The nanobody in this series covered one face of an HMA domain-containing protein from Flavobacteriaceae, a surface made of strands, the loops beside them and part of a helix. All structures and binding outcomes here were computed, with nothing measured at the bench.

Target sequence: MEQLQTITFGVQGNCGMCKSTIEKSVNSVNGVSNSVWESEKKEIEISFNASKTNETAIHNAIAASGYRTDIVPENEEAYKNLPGCCKYTK

Starting nanobody: QVQLQESGGGLVQAGGSLRLSCAASGTIISKYNSGWYRQAPGKERELVAGILVDGRTAYADSVKGRFTISRDNAKNTVYLQMNSLKPEDTAVYYCAVIIRDESLGNMLFIYWGQGTQVTVSS

Predicted starting complex, target first:
């Protein structure tokens, strides 16, 4: 049975390249149907099937791509490999 | 100014329980998202449990059903109750506060505690 949910949380990013990477990382999580990261608010809105995934898994996927979230710090190696325009002040 | 002090770690046998405390000073902990994180030797620091301002919680799959995060606003403290401990839970446990600063373009800043060692023997 599908359990569709929509959540919003903070994700640190700077630019359009950040938006593409963040959204791609989230959309690759099995069960996510859509995500939109907004650069001024530094928030992502995500629609997903709660029977297939959960909020924690989505946070971890974003952090693994190098971007910190409201509760998960960025993976340090992934952050170091980001393009310069995507690196934020830590 | 923001300071976090972890306590409650130690040596415990597998199957045992520990309760970690993270006392905050220089801030009001309920105003911010916070969490417990751990780092085992040779591994990356990982989220164990998070608690958001609105009360939502998040847990690593490896600890679901065994660990419980909670917040006591009167004591300005975040807790991690760890039950059914396993040798794999051995790590330094850190608490952190994540602050969203609207005056700095909604940047997310992380303030870390010093860490407390948890060792689970078989």
């Amino acid at each position: 049975m599908e359990q569709l949910q929509t959540i919003t949380f903070g994700v640190q990013g700077n630019c359009g390249m950040c938006k593409s990477t963040i959204e791609k990382s989230v959309n690759s999580v099995n069960g996510v149907s859509n995500s939109v990261w907004e650069s001024e608010k530094k928030e992502i809105e995500i629609s997903f099937n709660a029977s297939k995934t959960n909020e924690t898994a989505i946070h971890n996927a974003i952090a693994a791509s190098g971007y910190r979230t409201d509760i998960v710090p960025e993976n340090e190696e992934a952050y170091k490999n980001l393009p310069g325009c995507c690196k934020y002040t830590k | 100014q923001v300071q976090l002090q972890e306590s409650g770690g130690g040596l415990v046998q597998a199957g045992g329980s520990l309760r970690l405390s993270c006392a905050a000073s220089g801030t009001i902990i309920s105003k911010y998202n916070s969490g417990w994180y751990r780092q085992a030797p040779g591994k990356e620091r990982e989220l164990v449990a998070g608690i958001l301002v609105d009360g939502r919680t998040a847990y690593a799959d490896s600890v679901k059903g065994r660990f419980t995060i909670s917040r006591d606003n009167a004591k300005n403290t975040v807790y991690l109750q760890m039950n059914s401990l396993k040798p794999e839970d051995t790590a330094v446990y850190y608490c952190a506060v994540i602050i969203r600063d609207e005056s700095l373009g909604n940047m997310l800043f992380i303030y870390w505690g010093q860490g407390t060692q948890v060792t689970v023997s078989s």

Numbering runs sequentially along each chain, rather than by an antibody scheme. Every mutation was in the binder, and the baseline means the best design up to that point.

## Design 1: p.Gly105Ala, p.Asn106Ser, p.Leu108Tyr

All three sat in CDR3. Gly105 and Asn106 hydrogen-bonded to target Lys42 and Glu40 respectively, while Leu108 lay against target Val11, Gln12, Arg68 and Thr69, with backbone bonds to Gln12 and Arg68. With these mutations present, the predicted hold loosened sharply. No reliable pose emerged. Tyrosine may have crowded the leucine site, or alanine may have restricted the loop.

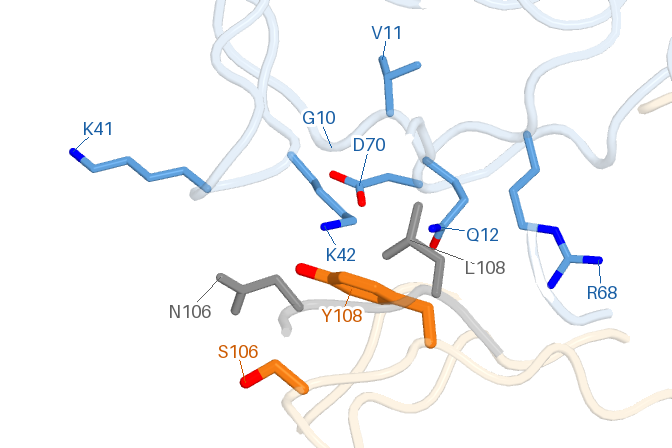
p.Leu108Tyr and p.Asn106Ser laid onto the earlier pose near target Gln12, Lys41 and Arg68, with old side chains gray, new ones orange and target residues blue. Dashes in these pictures mark polar contacts in a single prediction; the text counts only contacts that most of the models share.

## Design 2: p.Asn33Pro, p.Arg100Met, p.Leu108Gln

Asn33 in CDR1 touched target Ile71, Arg100 in CDR3 bonded to the target backbone at Lys41 and Lys42, and Leu108 occupied the same site. Engineered into the baseline, these mutations greatly weakened predicted binding. The model could not settle on a pose. Methionine could not replace arginine's hydrogen bonds, but proline and glutamine were suspects too.

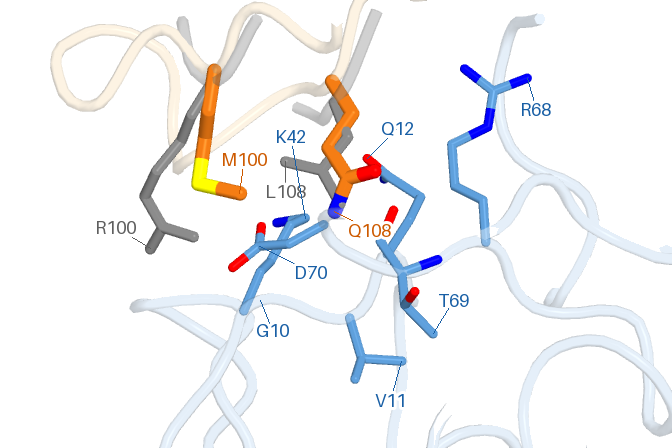
p.Leu108Gln and p.Arg100Met laid onto the earlier pose near target Gln12, Lys42 and Arg68.

## Design 3: p.Leu108Gln, p.Ile110Leu

Leu108 and its CDR3 neighbour Ile110 both leaned on target Arg68, and Ile110 also reached Pro73. The predicted effect on engagement was a steep drop, again without a dependable pose. A polar amide in leucine's place seemed the likelier cause than the conservative swap at 110.

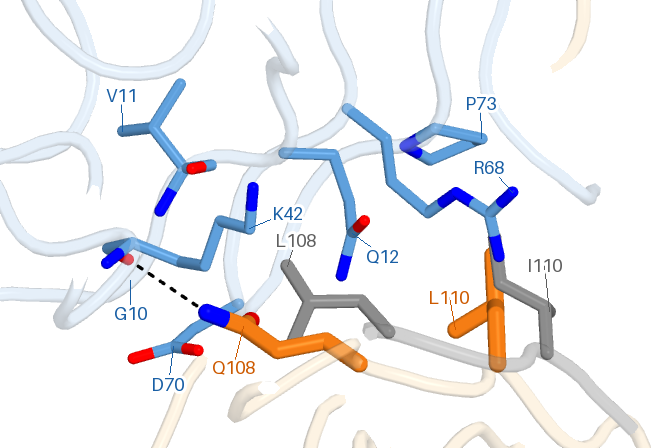
p.Leu108Gln and p.Ile110Leu near target Gln12, Arg68 and Pro73.

## Design 4: p.Val53Arg, p.Asn106Tyr

Val53 in CDR2 had no steady contact, while Asn106 bonded to the backbone of target Glu40 and touched Lys41 and Lys42. What this variant did to predicted binding was improve it, and it became the baseline. Tyr106 rested on target Lys41, and Arg53 found no steady partner. A ring against lysine's long hydrocarbon stem may have helped, but the contacts did not clearly explain the gain.

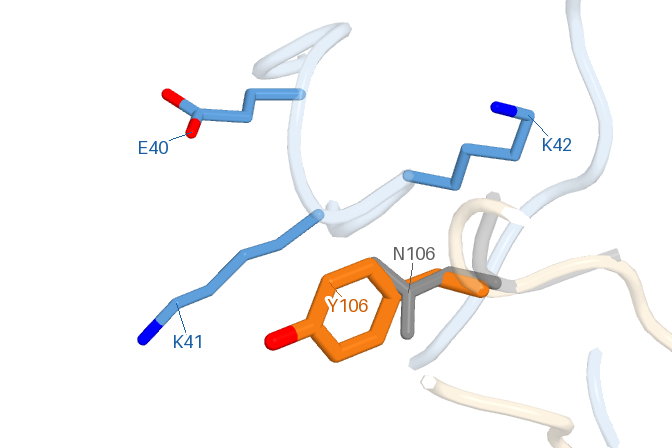
p.Asn106Tyr beside target Glu40, Lys41 and Lys42.

## Design 5: p.Arg56Tyr, p.Leu108Ser

Arg56 in CDR2 formed a salt bridge with target Glu55, and Leu108 now also touched target Asp70. With both replaced, the predicted hold stayed about the same, so the baseline stood. The binder docked differently, however: Tyr56 met target Thr56 and Asn60, and Ser108 bonded to the backbone of target Thr8. The tie therefore said little about whether the original pose tolerated either change.

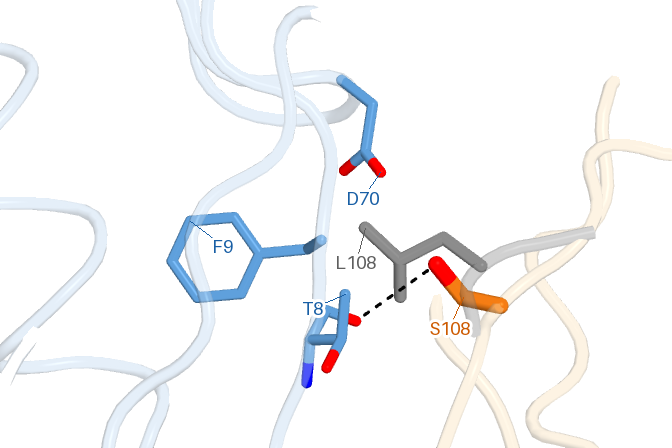
p.Leu108Ser near target Thr8, Phe9 and Asp70, with the old binder laid onto the new pose.

## Design 6: p.Asn33Ser, p.Ser34Thr

In this baseline, Asn33 hydrogen-bonded to target Asp70 and touched Ile71, while its CDR1 neighbour Ser34 had no steady contact. Introduced together, the mutations tightened predicted binding and were carried forward. Ser33 sat against target Asp70, and Thr34 grazed Ile71. Binder Arg53 now formed salt bridges with target Glu43 and Asp70, suggesting that the smaller serine made room for it.

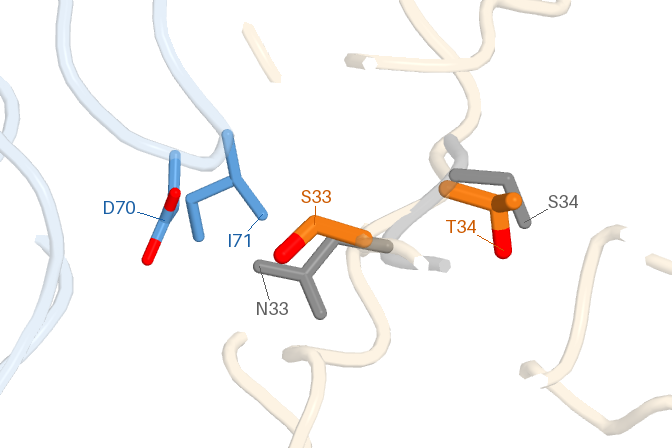
p.Asn33Ser and p.Ser34Thr beside target Asp70 and Ile71.

## Design 7: p.Ile98Val, p.Met107Gln

In CDR3, Ile98 touched target Asp70, and Met107 lay against target Gln12 and Thr89. Predicted engagement improved, and both mutations were kept. Val98 still met Asp70, Gln107 only brushed target Gln12 and Lys42, and binder Leu108 additionally reached target Gly10. Trimming position 98 may have let the loop settle closer, or glutamine may have suited a largely exposed spot.

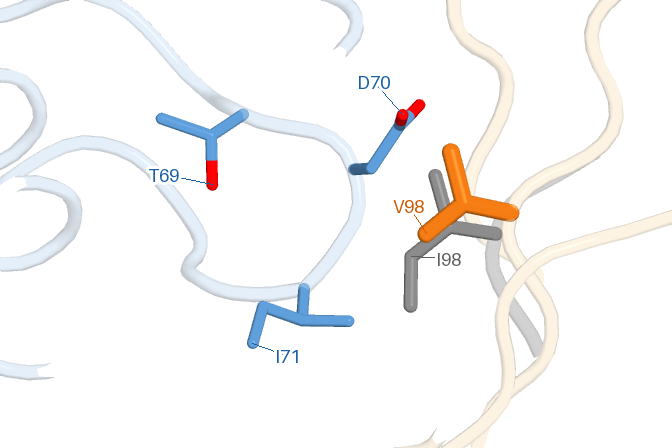
p.Ile98Val near target Thr69, Asp70 and Ile71.

## Design 8: p.Arg56Phe, p.Leu108Ile

Besides its bridge to target Glu55, Arg56 now touched Ile7 and bonded to the backbone of Thr8. Leu108 spanned target Gly10 to Gln12, Arg68 and Thr69. This variant cut predicted binding severely. Ile108 retained all of leucine's contacts, whereas Phe56 merely rested on Glu55. That pointed toward the lost charge and hydrogen bonding at 56, although isoleucine's branching may have contributed.

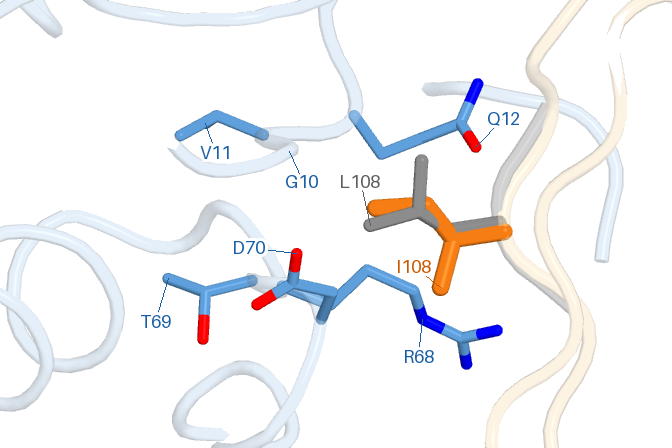
p.Leu108Ile among target Gly10, Val11, Gln12, Arg68 and Thr69.

## Design 9: p.Ser33Ala, p.Gly50Ser, p.Arg56Gln

Ser33 touched target Asp70, Gly50 in CDR2 skimmed Ile71, and Arg56 engaged Ile7, Thr8 and Glu55. Once all three were changed, the predicted grip was far looser, with no trustworthy pose. Neutral glutamine could not form the salt bridge, and serine at 50 may have lacked room.

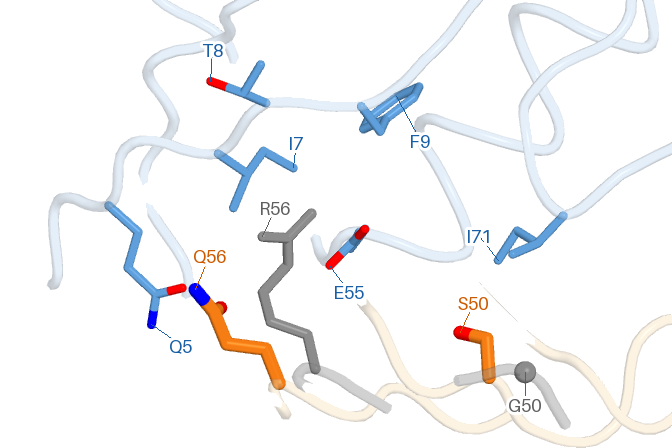
p.Arg56Gln and p.Gly50Ser near target Ile7, Thr8, Glu55 and Ile71.

## Design 10: p.Asp54Gly, p.Phe109Gln, p.Ile110Tyr

Asp54 in CDR2 had no steady partner, Phe109 in CDR3 grazed target Arg68, and Ile110 touched Arg68 and Pro73. Built into the baseline, these mutations strengthened predicted binding and were adopted. Gly54 and Gln109 added no contacts. Tyr110 spread over target Arg68, Ile71, Val72 and Pro73 and bonded to the backbone of Thr69, Ile71 and Val72. Its combination of ring and hydroxyl was the likeliest source of the gain, though it was not tested alone.

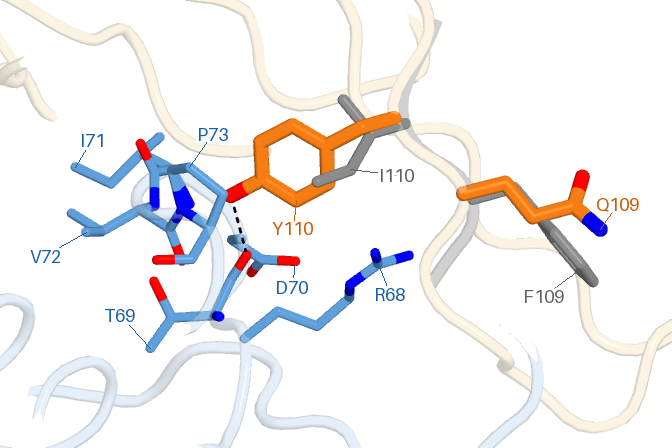
p.Ile110Tyr and p.Phe109Gln along the target loop from Arg68 to Pro73.

## Design 11: p.Ala58Trp, p.Tyr110Glu

Ala58 in CDR2 lightly touched target Thr56 and Ile71, and Tyr110 lay along the target's Arg68 to Pro73 loop. The result was a large fall in predicted engagement. Glu110 made only a salt bridge to Arg68. Trp58 added contacts with target Val72 and Asn60, but framework Tyr37 lost its hold on target Ile71. The new contacts apparently could not replace what the two tyrosines had supplied.

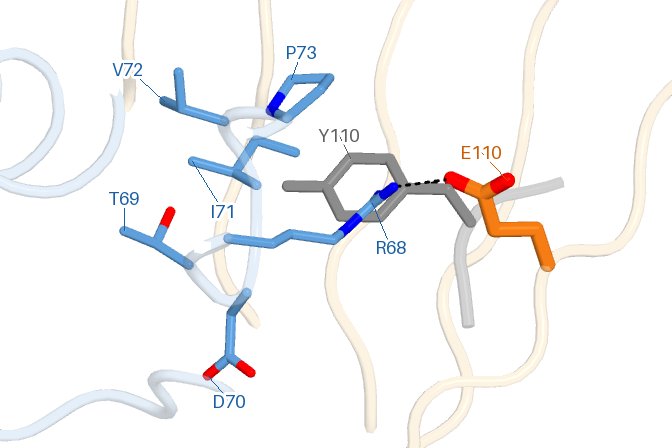
p.Tyr110Glu beside target Arg68, Ile71, Val72 and Pro73.

## Design 12: p.Ser33Lys, p.Arg53Tyr

Ser33 adjoined target Asp70, and Arg53 bridged both Glu43 and Asp70. What the variant did to predicted binding was reduce it greatly. Lys33 formed its own bridge to Asp70, but Tyr53 had no steady contact, and binder Arg56 lost target Ile7 and Thr8. A charge at 33 seemed a poor substitute for an arginine reaching both acids.

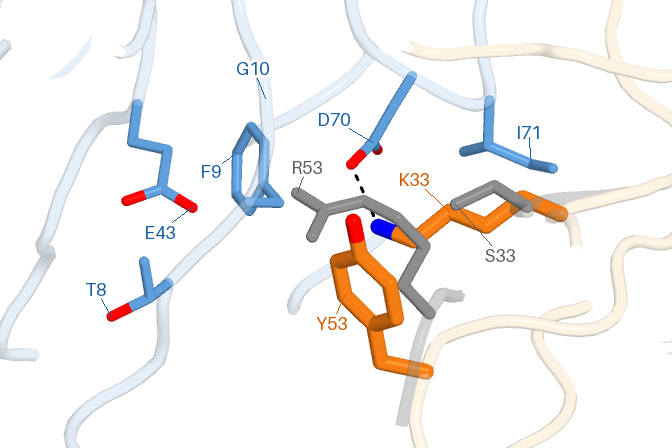
p.Ser33Lys and p.Arg53Tyr near target Glu43, Asp70 and Ile71.

## Design 13: p.Ser33Thr, p.Leu108Ala

Ser33 touched target Asp70, and Leu108 filled its site between target Gly10 and Thr69. With this pair in place, the predicted hold loosened. Thr33 met target Ile71 instead. Ala108 kept the backbone bonds to target Gln12 and Arg68 but none of the packing, suggesting that leucine's side chain mattered in this pose.

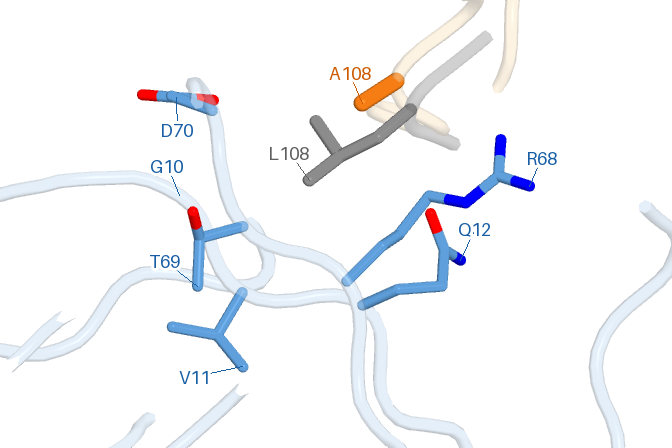
p.Leu108Ala facing target Gly10, Val11, Gln12, Arg68 and Thr69.

## Design 14: p.Gly50Leu, p.Ala58Ile

Both small CDR2 residues skimmed target Ile71, and Ala58 also brushed target Thr56. Added to the baseline, the mutations sharply weakened predicted binding. Both new side chains pressed on Ile71, while framework Leu47 lost target Ile71 and Val72. The added bulk probably displaced existing packing.

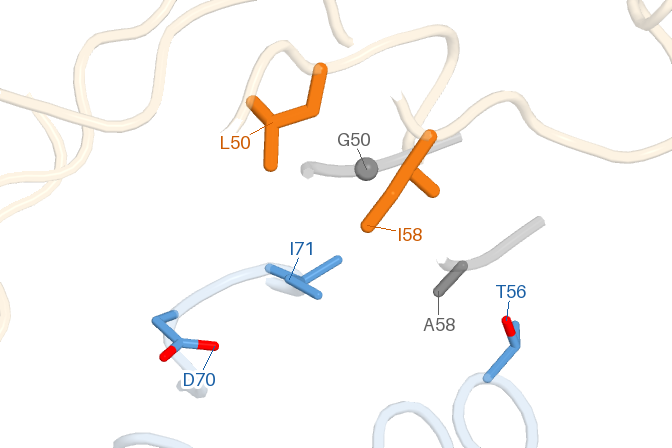
p.Gly50Leu and p.Ala58Ile near target Thr56, Asp70 and Ile71.

## Design 15: p.Ser33Met, p.Tyr106Lys

Ser33 bordered target Asp70, and Tyr106 lay against target Lys41 and Lys42. Predicted engagement declined. Met33 and Lys106 kept those partners, but binder Gly105 lost its bond to Lys42. A positive charge beside two lysines was plausibly unfavorable, and methionine may have been too large.

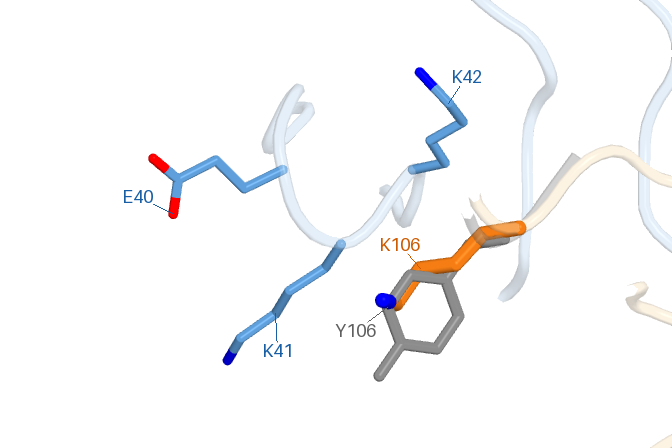
p.Tyr106Lys beside target Glu40, Lys41 and Lys42.

## Design 16: p.Ser33Asn, p.Tyr110Ser

Ser33 touched target Asp70, and Tyr110 supplied packing and backbone bonds from target Arg68 to Pro73. This variant lowered predicted binding substantially. Ser110 managed only a hydrogen bond to Arg68. Asn33 still touched Asp70, but binder Arg53 lost both salt bridges, consistent with their first appearing when asparagine gave way to serine. Both changes probably hurt.

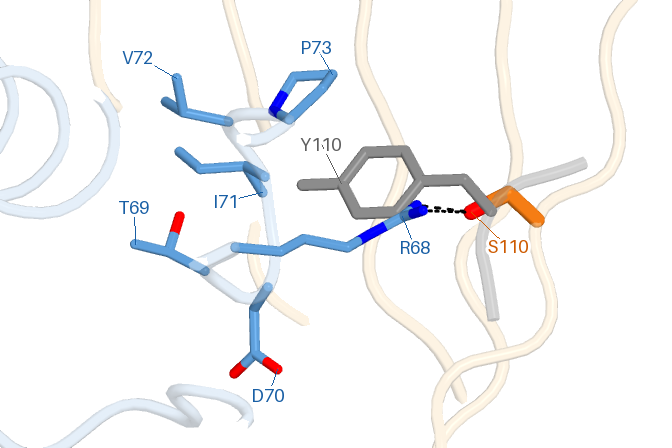
p.Tyr110Ser beside the target loop from Arg68 to Pro73.

## The overall result

Design 10 was the best, with a confidently modelled interface and far better predicted binding than the start. It carried p.Asn33Ser, p.Ser34Thr, p.Val53Arg, p.Asp54Gly, p.Ile98Val, p.Asn106Tyr, p.Met107Gln, p.Phe109Gln and p.Ile110Tyr.

Final sequence: QVQLQESGGGLVQAGGSLRLSCAASGTIISKYSTGWYRQAPGKERELVAGILRGGRTAYADSVKGRFTISRDNAKNTVYLQMNSLKPEDTAVYYCAVVIRDESLGYQLQYYWGQGTQVTVSS

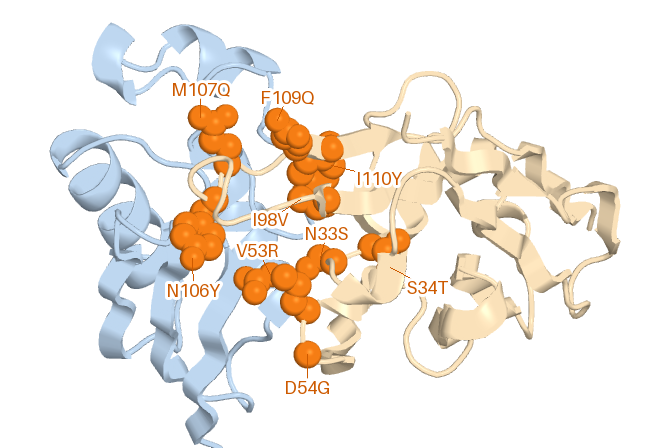
The final complex, with the target pale blue, the binder pale orange and side chains that differ from the start as orange spheres.

Because mutations always came in groups, individual preferences remained inferences. The predictions favored extensive coverage of the target's Arg68 to Pro73 loop, using binder Tyr110 for packing and backbone bonds, Leu108 between that loop and target Gly10 to Gln12, and Tyr37, Leu47 and Leu52 around target Ile71. They also favored binder arginines facing the target's acids: Arg53 for Glu43 and Asp70, Arg56 for Glu55, and Arg100 for Glu43. Beside target Lys41 and Lys42, they favored tyrosine at binder position 106.

Small residues did best at binder positions 33, 50 and 58, particularly serine at 33. The predictions argued against adding bulk near target Ile71 at 50 and 58, putting lysine at 106, or giving up Arg53, Arg56, Leu108 or Tyr110 in this pose.